# Antibody side chains against a helix and strand surface of acylphosphatase

This site on a bacterial acylphosphatase mixes aliphatic side chains with glutamates, arginines and exposed strand backbone. A binder has to cover the nonpolar surface while compensating the polar groups that it takes out of water. Variants of an antibody Fv were ranked against this site, each candidate being compared with the parent sequence, the best design up to that point. All structures and effects on binding were computed from a model's assessment of the predicted interface, and none was measured.

Target sequence: MTIIRVHLQIAGRVQGVGYRAFTHQQAQLQGLSGYVRNLADGRVEAVAEGSENAIEALIRACRRGPQLARVDQVQLRLLDATGEFSDFLIRR

Starting Fv: VH: QVQLQQSGPRLVRPSQTLSLTCAISGDSITSNGIYWSWIRQSPSRGLEWLGRTLVHSEVKNKYAVSVESRITVNPDTSRNQFTLQLNSVTPEDTALYYCARIPFGILPPGNSVYWGQGTLVTVSS VL: QSALTQPASVSGSPGQSITISCTGTSSDFGEFASVHWYQQHPDKAPKVLLYEDSMRASGVSSRFSGSKSGNTASLTISGLQAEDQADYHCQSYTSNNRMVFGGGTKLTVL

In silico complex, binder last:
């Protein structure tokens, strides 16, 4: 199984709506490692490592978002996994 | 506007190597998260994914199990194109061959998946 | 490599609704894999019709809808029109992230 890394930047009404908690829950469901955090410009950033299919599931979840979110854009960048994460965390 | 232009022979003899080229315009082969892919279509097998190359810090290739012993997909960053080589062809390799640009995790509207024009390759003696 | 199972052909009259199924067998689907649908008219490359089980590609009529339950995805075309006559292919990824297509369904509008 090939492990990959994705960097996501999510724009829209995505802060203050439970987005990080939602992303954390979805990442744990998929067995992914990494983190999610708010950016100063109002976007959310997520980094995830795991199988391509697990990452695709996370991306689908992030495009939907929790009920109160409005997701306008998901910017995606594919990276090589580093193995640096042991868990998926909410960060500041 | 992304365009994929295919070139290559239409007739190949059994046991020879089928070679096709896909030239990219309106995008770079090094674009992040793009699977530069080959897919073929025949009446008996329908659409069949053959493989793809991902050009990143290293070239990462993946091939269909059915052809993995015979196939190579090579990027050429200097010419902004990629090639298919399929060795030891038989008449069962007769098909309409497409190259395609497929973003990882097809989430945007279908306008982000681009196909070449198709090349009908006949394998016969 | 595994293939997704589609009916070889379906037909319907103008104005009717039809449904095309797409079923993964064994471990053809990775867990939570999404299904995409392509429409292909004669002598043309396939184009994305639906993605992520049910999302319509840009410019696709709301007459086209999709769903997925378990390992079976469905494409429904309501209000059939003559221009809907085409081949329809489902596509997903295996757990090893290899693309797989269904065998294709030829839709005939009577």
């Amino acid at each position: 199984m090939t492990i990959i890394r994705v960097h996501l930047q999510i724009a829209g009404r995505v802060q203050g709506v439970g987005y990080r908690a939602f992303t954390h829950q979805q990442a744990q469901l998929q067995g992914l490692s990494g983190y999610v955090r708010n950016l100063a410009d109002g976007r959310v950033e997520a980094v995830a490592e795991g199988s391509e299919n697990a990452i695709e599931a996370l991306i689908r979840a992030c495009r939907r978002g929790p009920q109160l979110a409005r997701v306008d854009q998901v910017q995606l960048r594919l990276l090589d996994a580093t193995g640096e994460f042991s868990d998926f965390l909410i960060r500041r | 506007q992304v365009q994929l232009q295919q070139s290559g022979p239409r007739l190949v003899r059994p046991s020879q190597t089928l070679s096709l080229t896909c030239a990219i315009s309106g995008d770079s082969i090094t674009s992040n998260g793009i699977y530069w892919s080959w897919i073929r279509q025949s009446p008996s097998r329908g659409l069949e994914w053959l493989g793809r190359t991902l050009v990143h810090s290293e070239v990462k290739n993946k091939y269909a199990v059915s052809v993995e012993s015979r196939i190579t997909v090579n990027p050429d960053t200097s010419r902004n194109q990629f090639t298919l080589q399929l060795n030891s062809v038989t008449p069962e390799d007769t098909a309409l061959y497409y190259c395609a640009r497929i973003p990882f995790g097809i989430l945007p509207p279908g306008n982000s998946v681009y196909w070449g024009q198709g090349t009908l390759v006949t394998v016969s003696s | 490599q595994s293939a997704l199972t589609q009916p070889a052909s379906v037909s319907g009259s103008p104005g009717q609704s039809i449904t095309i199924s797409c079923t993964g067998t064994s471990s053809d689907f990775g867990e939570f894999a999404s299904v995409h649908w392509y429409q292909q008219h004669p002598d043309k490359a396939p184009k994305v019709l639906l993605y992520e089980d049910s999302m319509r590609a840009s410019g696709v009529s709301s007459r086209f809808s999709g769903s997925k339950s378990g390992n079976t995805a469905s494409l429904t075309i309501s209000g059939l029109q003559a221009e809907d006559q085409a081949d329809y292919h489902c596509q997903s990824y295996t757990s090893n992230n290899r693309m797989v297509f269904g065998g294709g369904t030829k839709l005939t509008v009577l």

The prefixes H: and L: mark the binder's heavy and light chains, and unprefixed residues belong to the target. Numbering is sequential along each chain.

## CDR-L2 and the central loops

The first candidate carried L:M55K, at a CDR-L2 methionine with no lasting target contact. It came out ahead in the prediction and became the parent sequence. The lysine only grazed V71, while L:F32 gained contact with F22, A61 and R64, and H:F104 left L78. The benefit may therefore have been indirect.

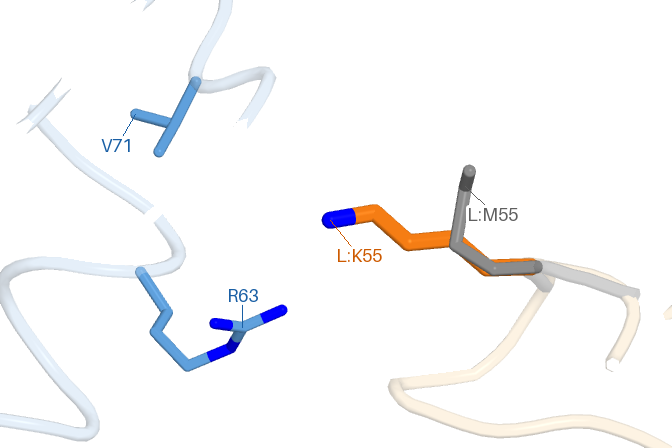
L:M55K near target R63 and V71 (blue), with the old side chain gray, the new one orange and the old binder overlaid on the new pose. Throughout, dashed lines are the polar contacts of just the one model drawn; only those that persist from model to model count as bonds in the text.

H:Y35K/H:F104N/H:G105N/L:Y93W altered the center. H:Y35 had hydrogen-bonded to E52 and E56, and H:F104 had lain against E52, I55, E56, I59 and L76. H:G105 had brushed E56, I59 and R60, and L:Y93 had rested on R60. Predicted binding was far weaker. The Fv adopted a different pose, with the asparagines bonding to the backbone of S86 and Q30, the tryptophan skimming Q28 and L29, and the lysine unengaged. Loss of the central aromatic rings probably contributed.

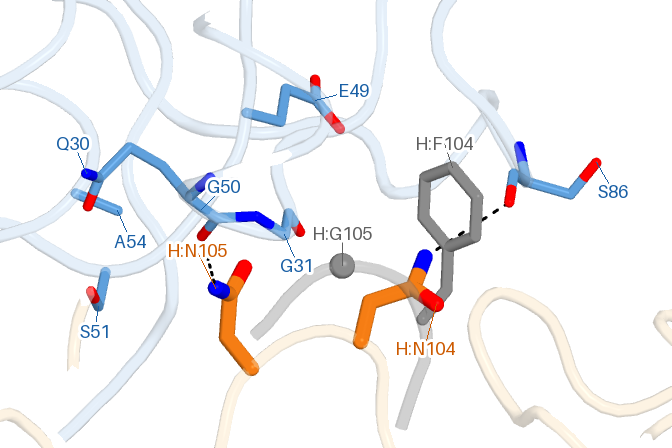
H:F104N/H:G105N with target Q30, G50 and S86, the old binder overlaid on the new pose.

## The L78 strand and the helix beside CDR-L3

H:G33L enlarged a CDR-H1 glycine that had lightly touched L78. The replacement was predicted to impair binding. Leucine reached L76, R77 and L78, but H:H56 lost its bond to the L79 backbone and H:F104 lost L76, suggesting that the added bulk displaced useful neighbors.

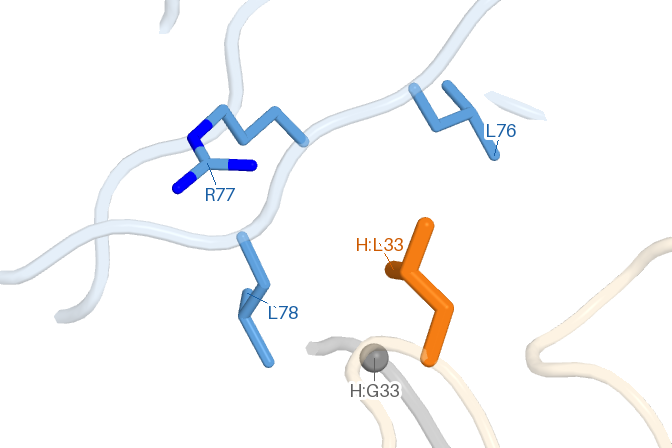
H:G33L beside target L76, R77 and L78.

In H:H56A/L:N97S, the original histidine had covered L78 and L79 and bonded to D80 and the L79 backbone. The asparagine had bonded to N53 and R60 while lying against E56. This candidate came out behind in the prediction. Alanine made no lasting contact, and serine bonded to N53 and E56 but not R60. Either shortening could have been responsible.

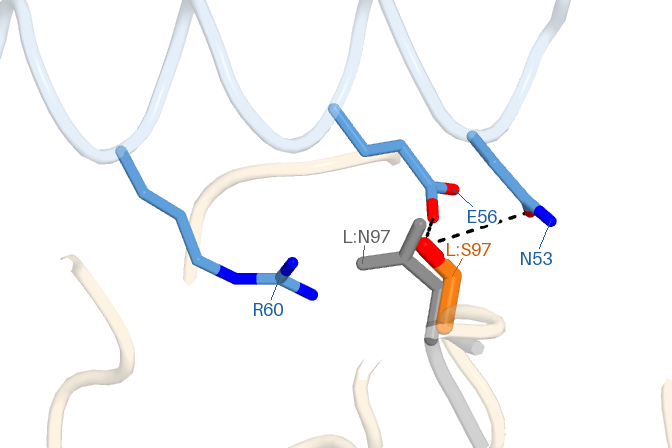
L:N97S with target N53, E56 and R60.

H:N32S/L:N97S paired the same light-chain replacement with one at H:N32, which had rested on R77 and L78 and bonded to the L78 backbone. The pair was predicted to bind worse. H:S32 kept the backbone bond without the packing, and L:S97 bonded to E56 and R60 but not N53. Serine apparently supplied hydrogen bonds but covered too little surface.

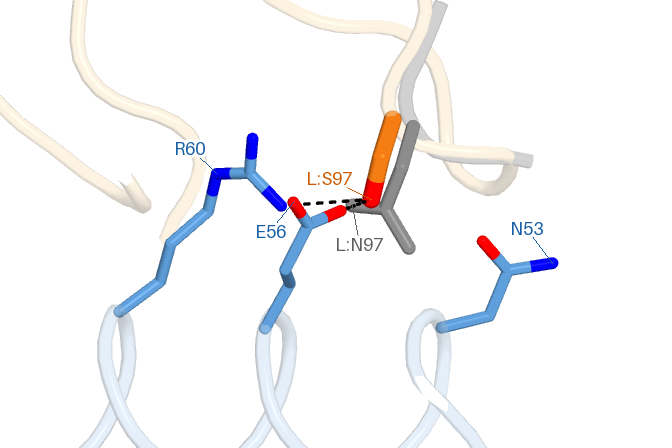
L:N97S beside target N53, E56 and R60.

## The I55–L76 patch and its margins

H:F104N alone replaced the CDR-H3 ring that had lain among E52, I55, E56, I59 and L76. It was predicted to be severely damaging. The Fv could no longer be placed reliably on the target, consistent with a small polar amide being unable to anchor it on this largely aliphatic patch.

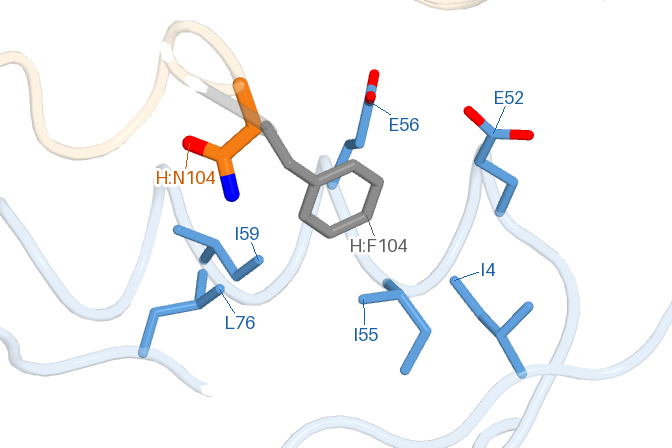
H:F104N overlaid on the parent's pose, with target I4, E52, I55, E56, I59 and L76.

L:K55R exchanged the lysine that grazed V71 for another basic residue. It was predicted to be tolerated, with essentially no change, and lysine was retained. Arginine bonded to the V71 backbone but sat close to the like charge of R63, so the two effects may have cancelled.

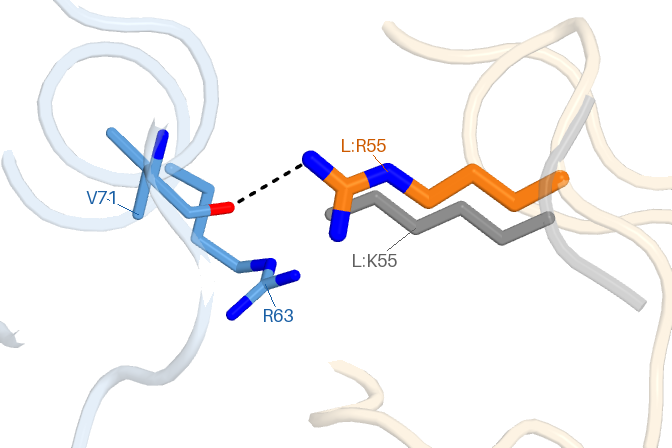
L:K55R near target R63 and V71.

H:N32D/L:S34N changed the asparagine on R77 and L78, together with a CDR-L1 serine at the edge of R64. Predicted binding was weaker. Aspartate stayed against R77 but lost the L78 backbone bond, plausibly because it lacks the amide's hydrogen-bond donor. L:N34 only brushed R60 and R64, and its share in the outcome was unresolved.

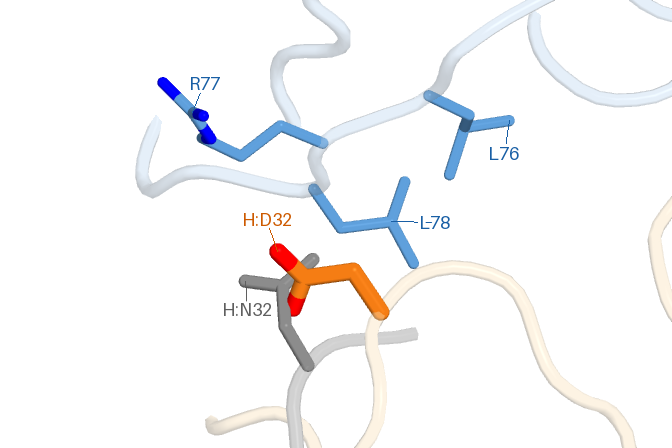
H:N32D beside target L76, R77 and L78.

## CDR-H2, CDR-H3 and the light-chain flank

H:L54W enlarged a CDR-H2 leucine that had rested on L78. It was predicted to improve binding and was carried forward. Tryptophan spanned I4 and L78, and the pose shifted, bringing salt bridges from H:K60 to D80 and from H:K62 to E52. These gains seemingly outweighed the loss of hydrogen bonds from H:Y35 to E56 and from H:H56 to L79.

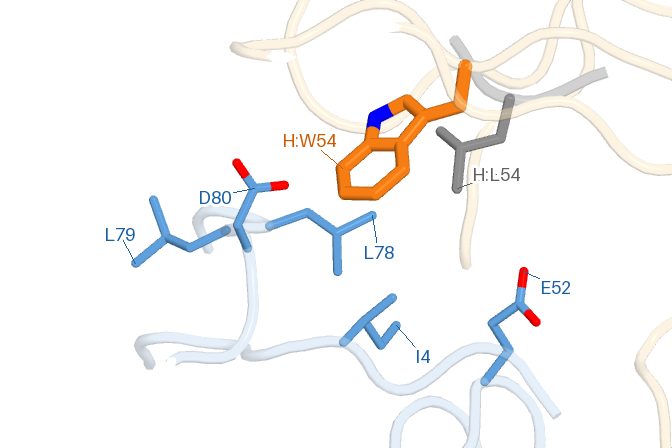
H:L54W with target I4, E52, L78, L79 and D80.

H:L107Y/L:T94G replaced a leucine lying against R63 and a threonine whose backbone bonded to N53. The candidate came out ahead in the prediction and became the parent sequence. Tyrosine settled on L76, while glycine preserved the N53 bond, which needs no side chain. H:Y35 and H:W54 also gained packing, a possible source of the benefit, although neither replacement was tested alone.

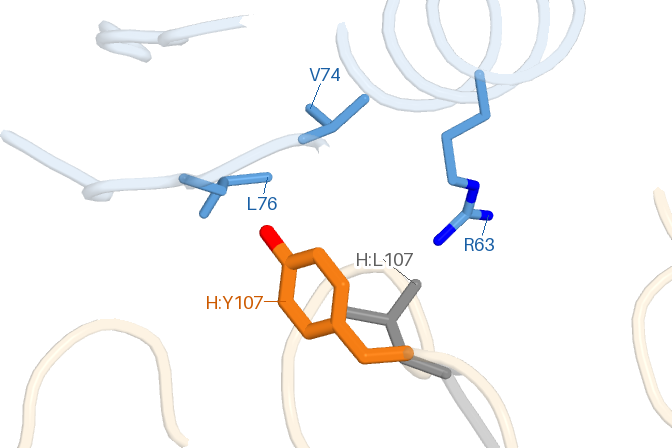
H:L107Y with target R63, V74 and L76.

In H:I106G/L:F32Y, the original isoleucine had skimmed R63. The phenylalanine had contacted L29, Q30 and A57 and bonded through its backbone to R60. Predicted binding was much weaker. The tyrosine lay on F22, Q26 and A61 and hydrogen-bonded to Q26, but the pose shifted, with H:Y35 losing its packing against E52 and L78 and H:W54 leaving L79. The new arrangement may have conflicted with the heavy chain's fit.

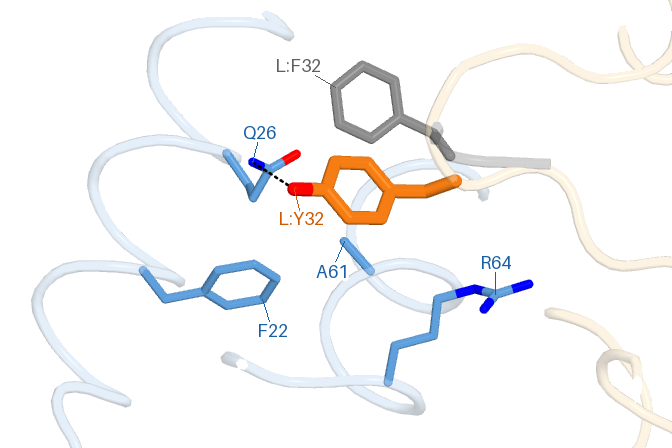
L:F32Y with target F22, Q26, A61 and R64, the old binder overlaid on the new pose.

H:W54L/H:I106G/H:Y107L/L:F32Y repeated that pair while restoring leucine in place of the tryptophan on I4, L78 and L79 and the tyrosine on L76. This combination was predicted to bind better and became the parent sequence. In a shifted pose, L:Y32 bonded to Q26 and contacted F22, A61 and R64, H:Y35 bonded to E56, and H:H56 reached I4. H:L54 lay on L78, while H:G106 and H:L107 made only light contact. H:I106G/L:F32Y thus depended on its background, perhaps because the smaller leucines allowed a fit that one or both aromatic residues obstructed.

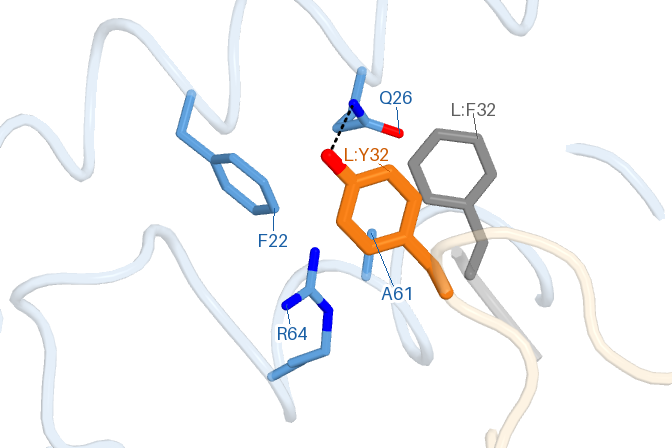
L:F32Y beside target F22, Q26, A61 and R64, with the old binder superimposed on the new pose.

## Around R63 and D80

H:F104L/H:G105L replaced the ring contacting I4, I55, E56, I59, L76 and L78, and the glycine whose backbone bonded to E56 and R63. It fell behind in the prediction. H:L104 reached only E56, I59 and L76. H:L105 added packing against R63, V74 and L76 but lost the E56 bond. The added peripheral contact apparently did not compensate for a less completely filled center.

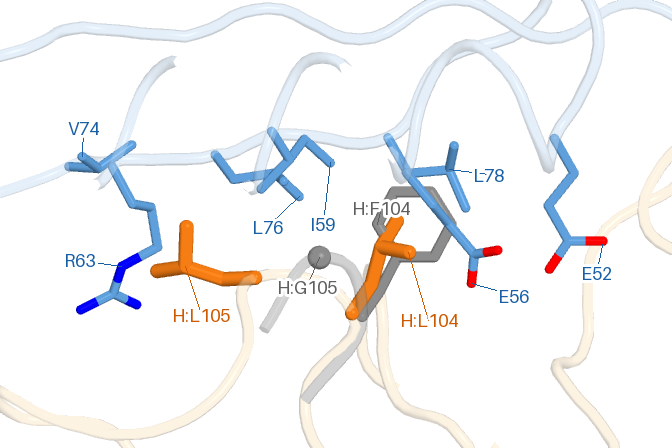
H:F104L/H:G105L with target E56, I59, R63, V74, L76 and L78.

H:N32S/H:H56N/H:S57R/L:N97S altered several polar contacts. H:N32 had engaged R77 and L78, H:H56 had spanned I4 and L78 through D80, H:S57 had bonded to D80, and L:N97 had bonded to E56 and R60. The candidate was predicted to bind far worse. Arginine formed a salt bridge with D80, but H:N56 merely grazed L78, and the serines kept only bonds to L78 and E56. Accumulated losses probably outweighed the new charge pair.

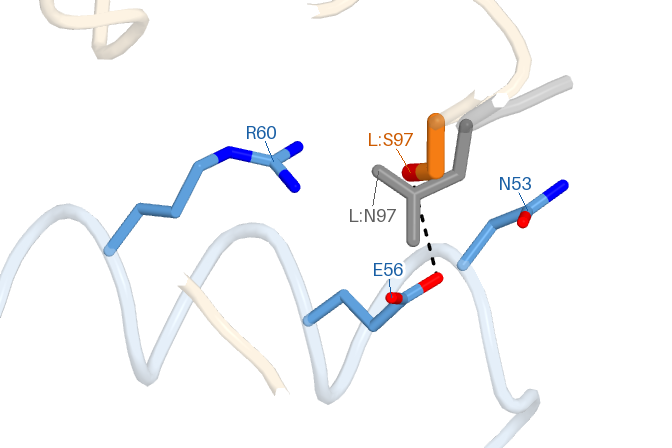
L:N97S near target N53, E56 and R60.

H:L107D placed an acid where leucine had lightly touched R63. It was predicted to impair binding. Aspartate formed a salt bridge with R63, yet H:F104 lost I4 and H:G105 lost its bond to E56. The bridge may not have repaid the cost of desolvating the charges and disturbing the loop.

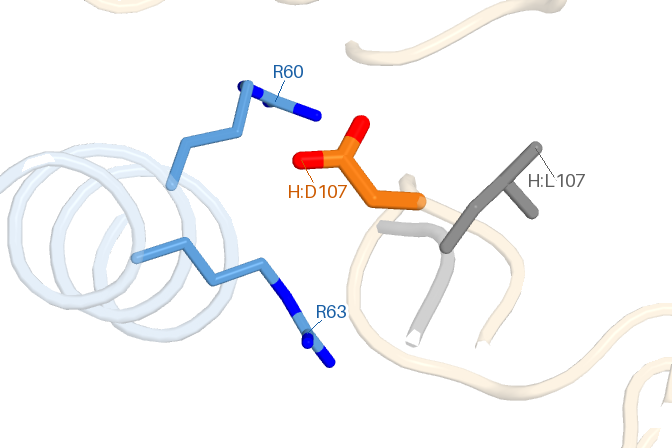
H:L107D with target R60 and R63.

H:N32S/H:S57R changed the asparagine on R77 and L78 and the serine bonded to D80. Predicted binding was far weaker. H:S32 retained only the L78 backbone bond, arginine paired with D80, and H:F104 lost I4. Arginine may have been too bulky here, but these contacts did not fully explain so large an effect.

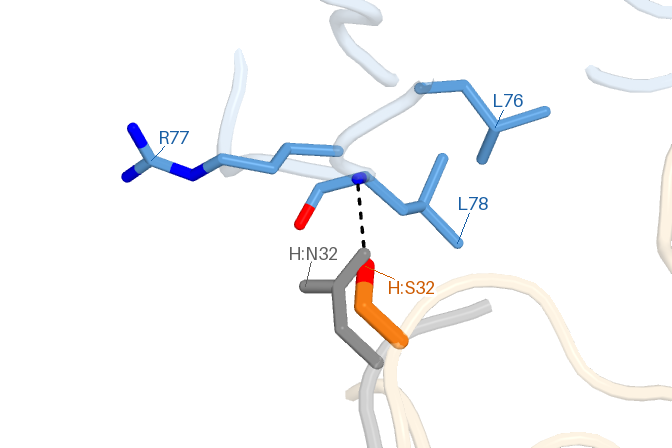
H:N32S beside target L76, R77 and L78.

## The complete interface

The best design was the parent sequence established by H:W54L/H:I106G/H:Y107L/L:F32Y. It differed from the start by H:I106G/L:F32Y/L:M55K/L:T94G, was predicted to bind far better, and had a confidently modelled interface.

Final Fv: VH: QVQLQQSGPRLVRPSQTLSLTCAISGDSITSNGIYWSWIRQSPSRGLEWLGRTLVHSEVKNKYAVSVESRITVNPDTSRNQFTLQLNSVTPEDTALYYCARIPFGGLPPGNSVYWGQGTLVTVSS VL: QSALTQPASVSGSPGQSITISCTGTSSDFGEYASVHWYQQHPDKAPKVLLYEDSKRASGVSSRFSGSKSGNTASLTISGLQAEDQADYHCQSYGSNNRMVFGGGTKLTVL

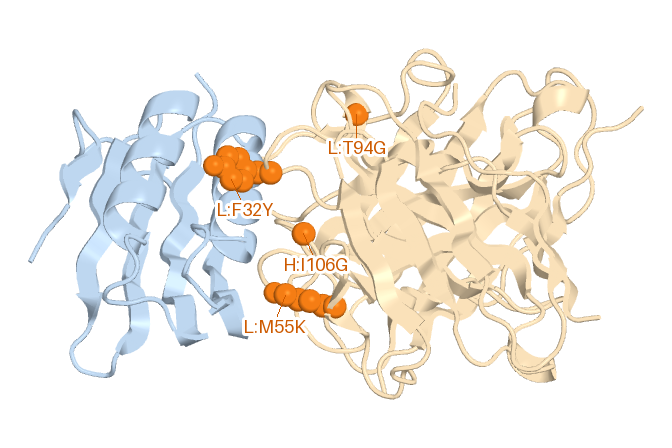
The whole final complex, with the target pale blue, the binder pale orange and side chains that differ from the start as orange spheres.

The predictions favored a phenylalanine at H:104, filling the patch formed by I4, I55, I59, L76 and L78, with H:G105 alongside bonding through its backbone to E56 and R63. Along the strand, they favored the polar set of H:N32, H:H56 and H:S57, which combined packing with hydrogen bonds to the backbone and D80, and a glycine at H:33. Along the helix, the preferred design used H:Y35 and H:R52 at E52, L:N97 at E56 and R60, and the ring of L:Y93 on R60.

At the margins, the predictions favored lysine or arginine at L:55, and a tyrosine at L:32 facing F22 and Q26 when accompanied by H:G106 and leucines at H:54 and H:107. They disfavored a small polar residue at H:104, bulk at H:33, combinations that shortened the polar contacts, and H:I106G/L:F32Y alongside H:W54 and H:Y107. Candidates that introduced a charge partner for R63 at H:107 or for D80 at H:57 were also disfavored, even though the salt bridges formed in the models.